Interviewer: Which surface does this nanobody cover on its target, a putative kinase inhibitor protein from Methanomicrobiales?

Target: MEKLNVSLEFQDFPPEHTCNGGNLSPAITIEGIDESSSLAIMVFNPSVREVLSYCAWLVWDMPAARTIPAGIPEGKKIADPISAIQGLNDAGVIGWTGPSPGPGETHRYLFRVYGLDDFLQIPGGSGKTALLSALQGHILQYGETEAYASGAPLPAQAVPPKNR

Starting nanobody: QVQLVESGGGSVQPGESLRLSCQASGRTFEYLVMAWYRQAPGKQRELVARIYRSGKTKYGDSAWGRFTISRDNTRNTVYLQMTSLNVEDTAVYYCNGNGLGSPESPEPVDYWGRGTQVTVSS

Predicted structure:
């Protein structure tokens, strides 16, 4: 399987991309696209759930573009700023839900990008399981990257627990 | 888990044809991207042919025009029809399947057969 090089403009989430801040989807740069007809994106926060990783964003049927713009709006079918179909995330939103870690917490967000042989034929508003099933047998390329979101610092007199 | 078993390898003379088969078990075959790779002594493993769930195919440079990949989802089998074989086609041929590790796993996983030897000699 051929690799995609995926990058974000940050390694630590700025407020504009957090749930209680601007709640905008991040811009994503994808290098090494070759023969893929469409892109799918799944964003997970493994820090929240043990059975299935918490899903913050499900997107598919995007053009195989090097740049995914920030601020993709909520909704099943998007034409602007880029063509996309979006799914229902684990926050109950059809679109992006930014991080909201509790005080003293740091959460890891995994951005997975799939280059596909064609456009998928699943309805907008589909969940992560339906998208994972639909990806089967169509993946040409794969890449991932990560970023971290931290909650408010604990008070200075607080002593952290021995184990995280 | 996916198990892949190759068959149809052997020794042939230049200009002859062979058909390789690979039978998959353990998961729904139609959800895998299937491929043939080969490795000659002292060389890196290279793509020979790939077939997607959609039926779209991709061929490696050395195979183009002479080899044909196909799949039969009812028999869980992928084939490689090789024609006009020459000495440079001598290698171990590996069946490959690619798919998500489970319905809940977002990372793609490669599955490999043990390989079948093809020898072309005069």

Designer: It covers a patch of strands, a neighbouring helix and loop, and the N-terminus. With each chain numbered sequentially, CDR1 and CDR2 meet the target's Gln136 to Leu140, and CDR2 also reaches Glu35 and Asp117. CDR3 lies across the target's Met1, Phe44, Arg112, Leu132 and Tyr142. All structures here are computed, and each outcome comes from rating a predicted interface, with nothing measured.

Interviewer: One candidate has phenylalanine in place of Leu100 and aspartate in place of Glu107, both in CDR3. How does it fare?

Designer: The pair is predicted to be deleterious. In the starting design, Leu100 rests against the target's Leu132 and Gln136, while Glu107 sits near the like-charged Glu144. The candidate has no reliable pose. The ring may be too bulky, and aspartate keeps the negative charge, but the two effects cannot be separated.

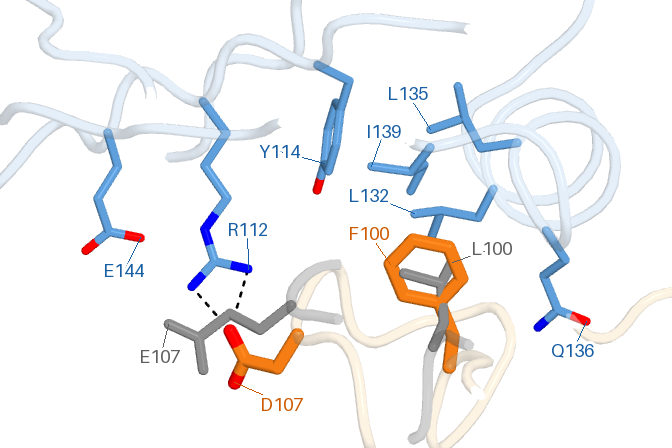
Phe100 and Asp107 near the target's Leu132, Gln136 and Glu144, with old side chains gray, new ones orange and target residues blue. Only one of the repeated predictions is pictured each time, with dashes for its possible hydrogen bonds; the text counts only contacts that most of the models share.

Interviewer: What about phenylalanine in place of Arg53, in CDR2?

Designer: That is predicted to be deleterious. Arg53 hydrogen-bonds to the backbone of the target's Gln136, touches Gly137 and His138, and shares a backbone hydrogen bond with Gly137. With phenylalanine, the binder cannot be placed with confidence. A rigid ring probably suits this loop less than a flexible, polar chain.

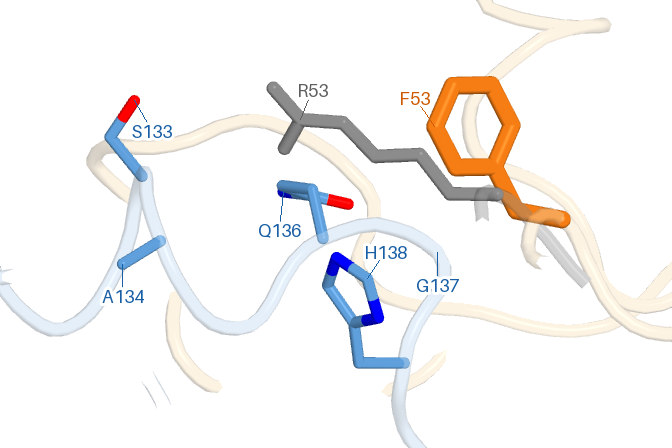
Phenylalanine in place of Arg53, with the target's Gln136, Gly137 and His138.

Interviewer: And phenylalanine in place of Tyr52, next door?

Designer: This mutation is predicted to be beneficial, and the candidate becomes the incumbent, the best design so far. The ring keeps its contacts with the target's Asp117 and Leu140 and adds His138. The binder's Arg50 also gains the target's Leu140, and its Pro108 gains Ile139. Dropping the hydroxyl may let the ring settle closer.

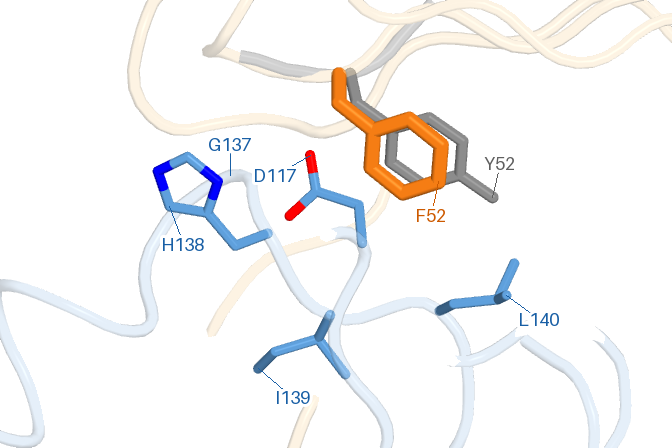
Phenylalanine in place of Tyr52, with the target's Asp117, His138 and Leu140.

Interviewer: On that incumbent, what does lysine in place of Arg53 do?

Designer: It is predicted to be neutral, so arginine stays. Lysine keeps both the contact and the backbone hydrogen bond with the target's Gly137, but loses Gln136 and His138. Those two contacts appear dispensable, at least while the side chain stays long and positive.

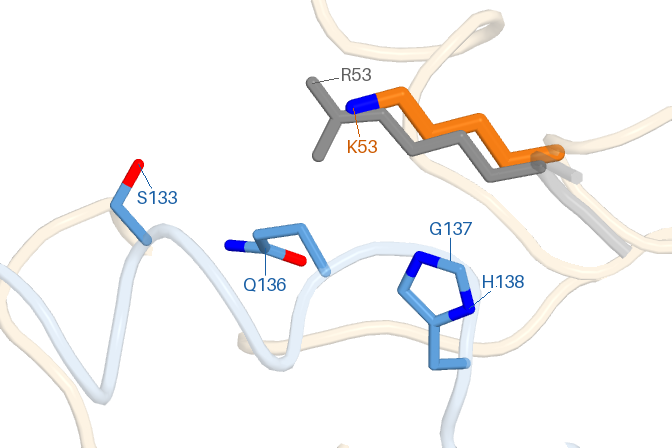
Lysine in place of Arg53, with the target's Gln136, Gly137 and His138.

Interviewer: How does isoleucine in place of Val33, in CDR1, compare?

Designer: The prediction is deleterious. Valine touches the target's Gly137, and isoleucine reaches His138 too, while the binder's Arg50 gains a salt bridge to Glu35. However, the binder's Phe52 and Arg53 both lose His138, and Arg53 loses its backbone bond to Gly137. The extra carbon seems to push CDR2 off the target's loop.

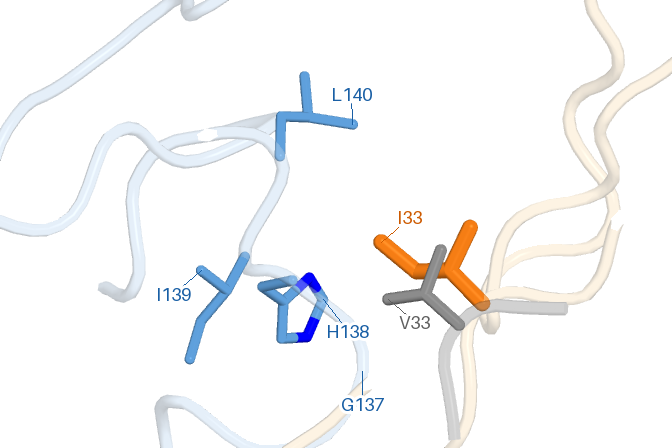
Isoleucine in place of Val33, with the target's Gly137 and His138.

Interviewer: Suppose we have methionine in place of Val33 and histidine in place of Leu100.

Designer: Together they are predicted to be strongly deleterious, and no dependable pose emerges. Methionine may crowd the target's Gly137 where valine fits, and histidine brings a polar ring to leucine's spot beside Leu132. Either or both could be responsible.

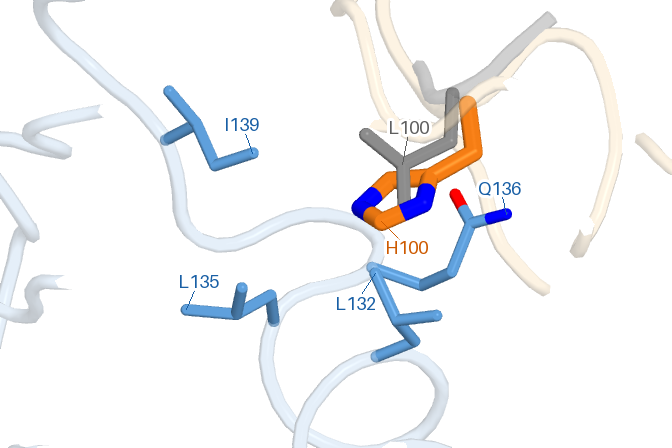
Histidine in place of Leu100, with the target's Leu132, Leu135, Gln136 and Ile139.

Interviewer: What of isoleucine in place of Arg50, with histidine in place of Phe52?

Designer: This CDR2 combination is predicted to be strongly deleterious. Both original residues lean on the target's Leu140, and Phe52 also meets Asp117 and His138. The candidate's placement is too uncertain to read contacts from. Histidine may be too polar beside Leu140, though neither mutation is isolated.

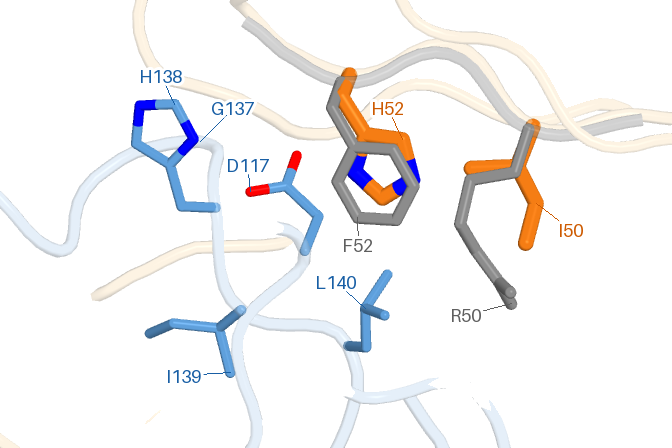
Ile50 and His52 on the binder, with the target's Asp117, His138 and Leu140.

Interviewer: And leucine in place of Arg53, with arginine in place of Lys58?

Designer: These are predicted to be deleterious. Arg58 preserves the salt bridge to the target's Glu35, and Leu53 keeps Gly137 while losing Gln136 and His138. In CDR3, Glu107 loses the target's Tyr142 and Pro108 loses Ile139. Lys53 makes the same contacts as leucine without a penalty, so the lost charge, the change at 58 or the loosened CDR3 may matter instead.

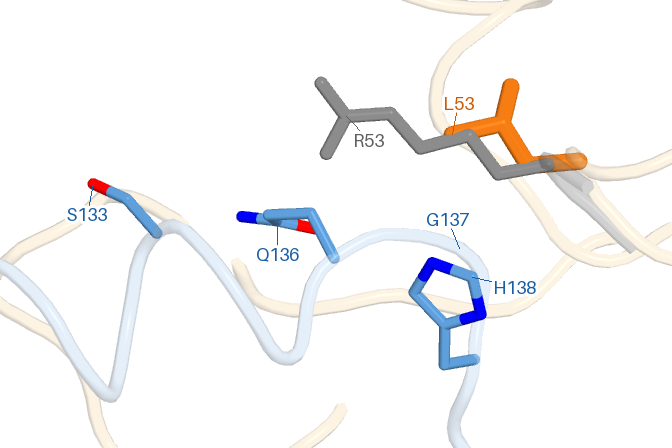
Leucine in place of Arg53, with the target's Gln136, Gly137 and His138.

Interviewer: What happens with alanine in place of Ser105, in CDR3?

Designer: It is predicted to be neutral, and the incumbent stands. Neither side chain has a lasting contact with the target, so the hydroxyl apparently contributes little.

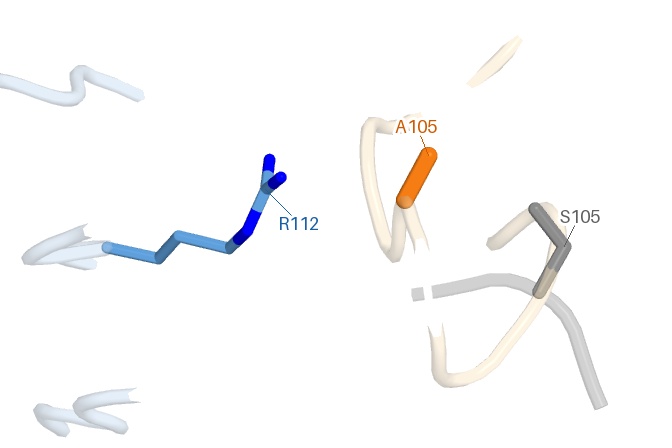
Alanine in place of Ser105 near the target's Arg112, with the old binder laid onto the new pose.

Interviewer: Take lysine in place of Pro106 and glycine in place of Asp110.

Designer: Those CDR3 mutations are predicted to be strongly deleterious, leaving no trustworthy pose. Pro106 nestles against the target's Phe44 and Arg112, with a backbone hydrogen bond to Tyr114, whereas Asp110 only grazes Met1. Lysine could be repelled by Arg112, and glycine could slacken the loop, but their shares are unknown.

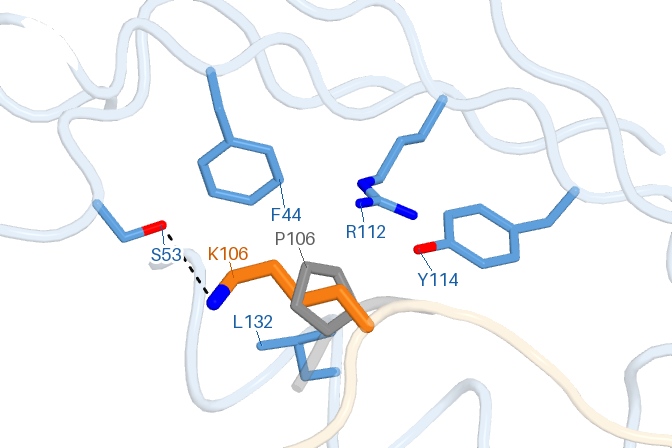
Lysine in place of Pro106, with the target's Phe44, Arg112 and Tyr114.

Interviewer: In CDR1, how about asparagine in place of Arg27 and threonine in place of Val33?

Designer: The candidate is predicted to be deleterious. Arg27 only brushes the target's Gln136 in the incumbent, and asparagine makes no stable contact. Threonine replaces valine's nonpolar contact with a hydrogen bond to the backbone of the target's Gly137. That bond may not repay the cost of burying a hydroxyl, though the loss of Arg27 could also count.

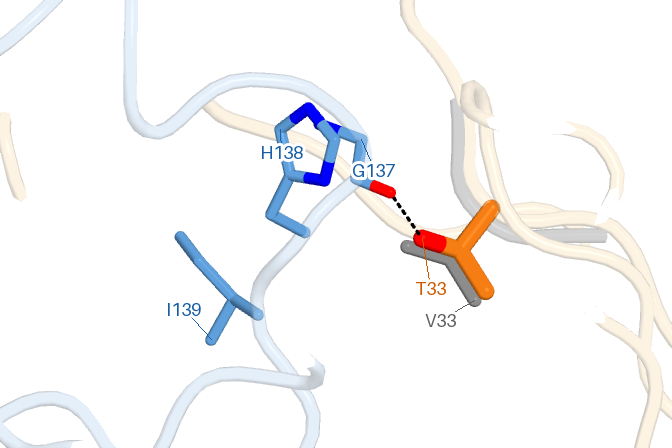
Threonine in place of Val33, with the target's Gly137, His138 and Ile139.

Interviewer: What does tyrosine in place of Ser105 give?

Designer: A predicted neutral result, so serine is kept. Where serine has no regular partner, the ring skims the target's Val51, Ser53 and Arg112. The binder's Pro106 gains the target's Leu132, while its Glu104 loses Leu52. Position 105 looks like a tolerant edge of the interface.

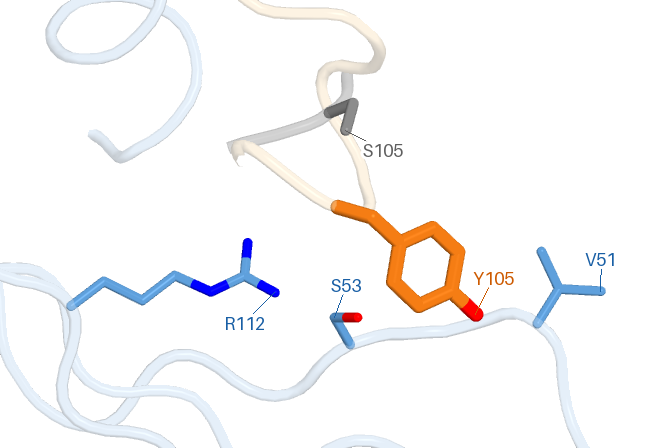
Tyrosine in place of Ser105, with the target's Val51, Ser53 and Arg112.

Interviewer: And aspartate in place of Ser102, with phenylalanine in place of Pro106?

Designer: Overall they are predicted to be neutral, and neither is carried forward. Position 102 stays clear of the target. Phe106 retains proline's contacts and adds the target's Leu52 and Leu132, but the binder's Glu104 loses Leu52. The site seems to accept a larger hydrophobic group without clear gain.

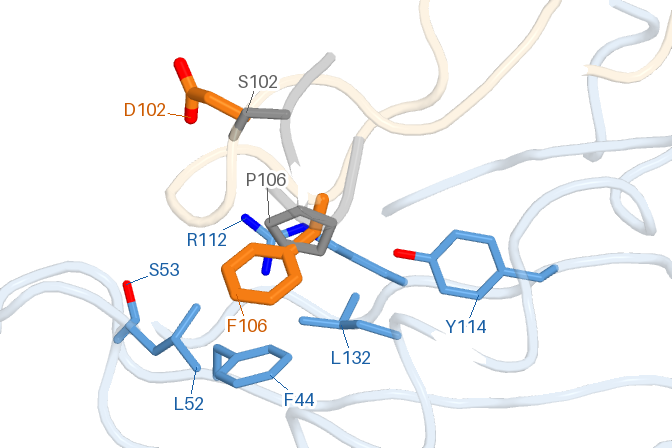
Phe106 and Asp102 on the binder, with the target's Phe44, Leu52, Arg112 and Leu132.

Interviewer: How does isoleucine in place of Leu100 fare?

Designer: It too is predicted to be neutral, so leucine remains. Isoleucine keeps the target's Leu132 and the backbone bond to Gln136, and adds Leu135 and Ile139. The binder's Pro106 also gains Leu132. Either aliphatic shape appears to suit this hydrophobic spot, and extra contacts need not mean a better design.

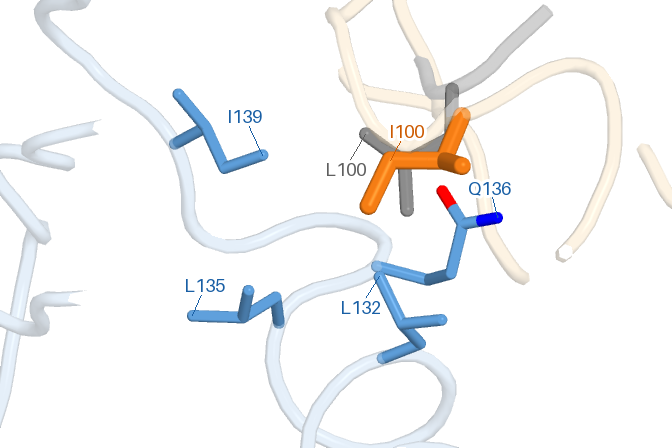
Isoleucine in place of Leu100, with the target's Leu132, Leu135, Gln136 and Ile139.

Interviewer: What about leucine in place of Arg50 and glutamate in place of Asp110?

Designer: The pair is predicted to be beneficial and gives a new incumbent. Glu110 hydrogen-bonds to the backbone of the target's Met1, which the shorter aspartate hardly reaches. Leu50 touches the target's Leu140 more lightly than arginine does, and the binder's Arg53 loses His138. The added reach may help, as may removing a charge beside Leu140, but neither mutation can take the credit alone.

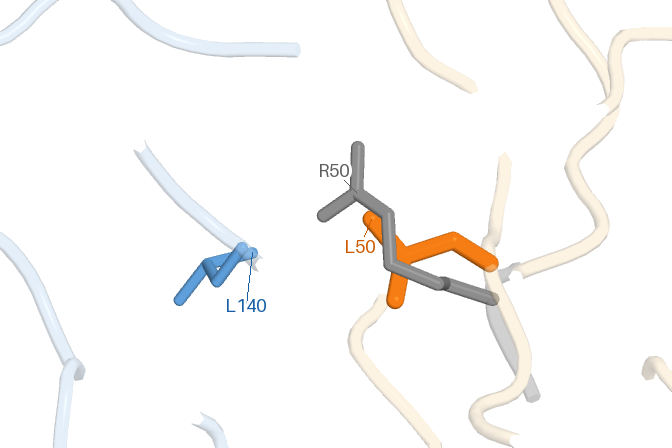
Leucine in place of Arg50, with the target's Leu140.

Interviewer: From there, what does aspartate in place of Tyr31, in CDR1, do?

Designer: It is predicted to be beneficial, and this candidate takes over as incumbent. Like tyrosine, aspartate touches the target's Gln136 and shares a backbone hydrogen bond with Gly137. The binder's Pro106 gains the target's Leu132, while its Arg53 loses the bond to Gln136. The ring seems unnecessary, but these contacts do not clearly explain the gain.

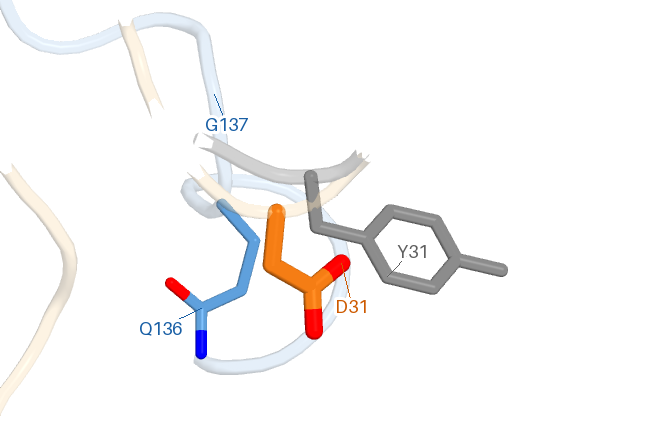
Aspartate in place of Tyr31, with the target's Gln136 and Gly137.

Interviewer: And aspartate in place of Asn98, in CDR3?

Designer: That mutation is predicted to be strongly deleterious. Asn98 lies against the target's Met1, and with aspartate no convincing pose remains. Since the two are nearly the same size, the likely cause is a charge shielded from water beside methionine, or the loss of the amide's hydrogen-bond donor.

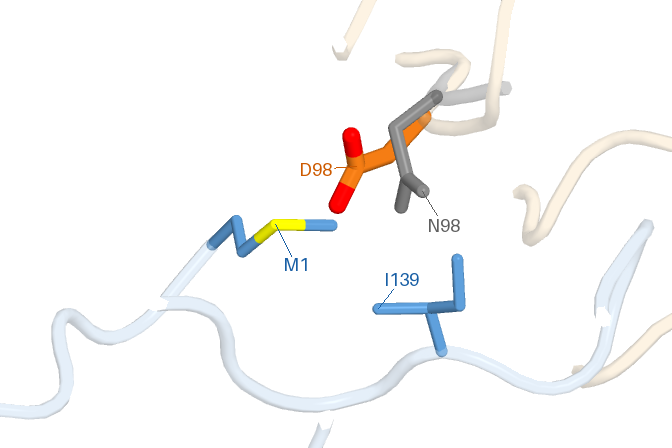
Aspartate in place of Asn98 near the target's Met1 and Ile139, with the variant laid onto the earlier design's pose.

Interviewer: Which design is best overall?

Designer: The one carrying Asp31, Leu50, Phe52 and Glu110. It is predicted to be far better than the start, with a confidently modelled interface.

Final nanobody: QVQLVESGGGSVQPGESLRLSCQASGRTFEDLVMAWYRQAPGKQRELVALIFRSGKTKYGDSAWGRFTISRDNTRNTVYLQMTSLNVEDTAVYYCNGNGLGSPESPEPVEYWGRGTQVTVSS

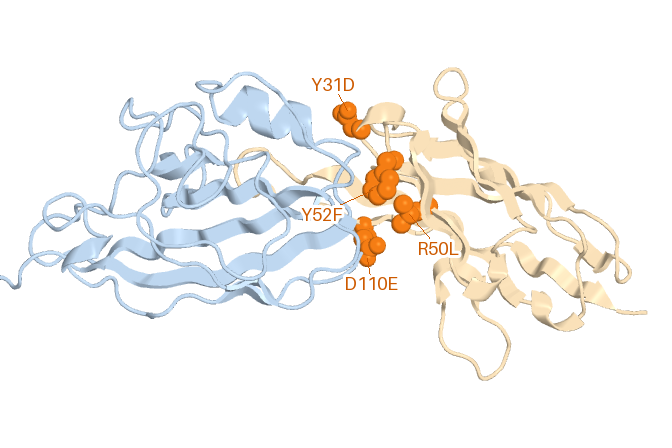
The final complex, with the target pale blue, the binder pale orange and side chains that differ from the start as orange spheres.

Interviewer: So what does this target want from a binder?

Designer: The predictions favor a close fit along its Gln136 to Leu140 stretch. On the binder, that means backbone hydrogen bonds from positions 31 and 53, with aspartate preferred to tyrosine at 31 and arginine or lysine at 53, plus valine at 33 and phenylalanine at 52. Ser54, Lys56 and Lys58 supply polar partners for the target's acidic Asp117, Asp118 and Glu2.

In CDR3, they favor leucine or isoleucine at 100 against the target's Leu132, and proline or phenylalanine at 106 against Phe44. Uncharged Asn98 and Pro108 cover the target's Met1, joined by Glu110, which is favored together with Leu50. Position 105 is permissive.

They disfavor aspartate at 98, extra bulk at 33 and phenylalanine at 53. Rings at 100, threonine at 33, histidine at 52, leucine at 53 and lysine at 106 also look risky, though each is seen only alongside another mutation.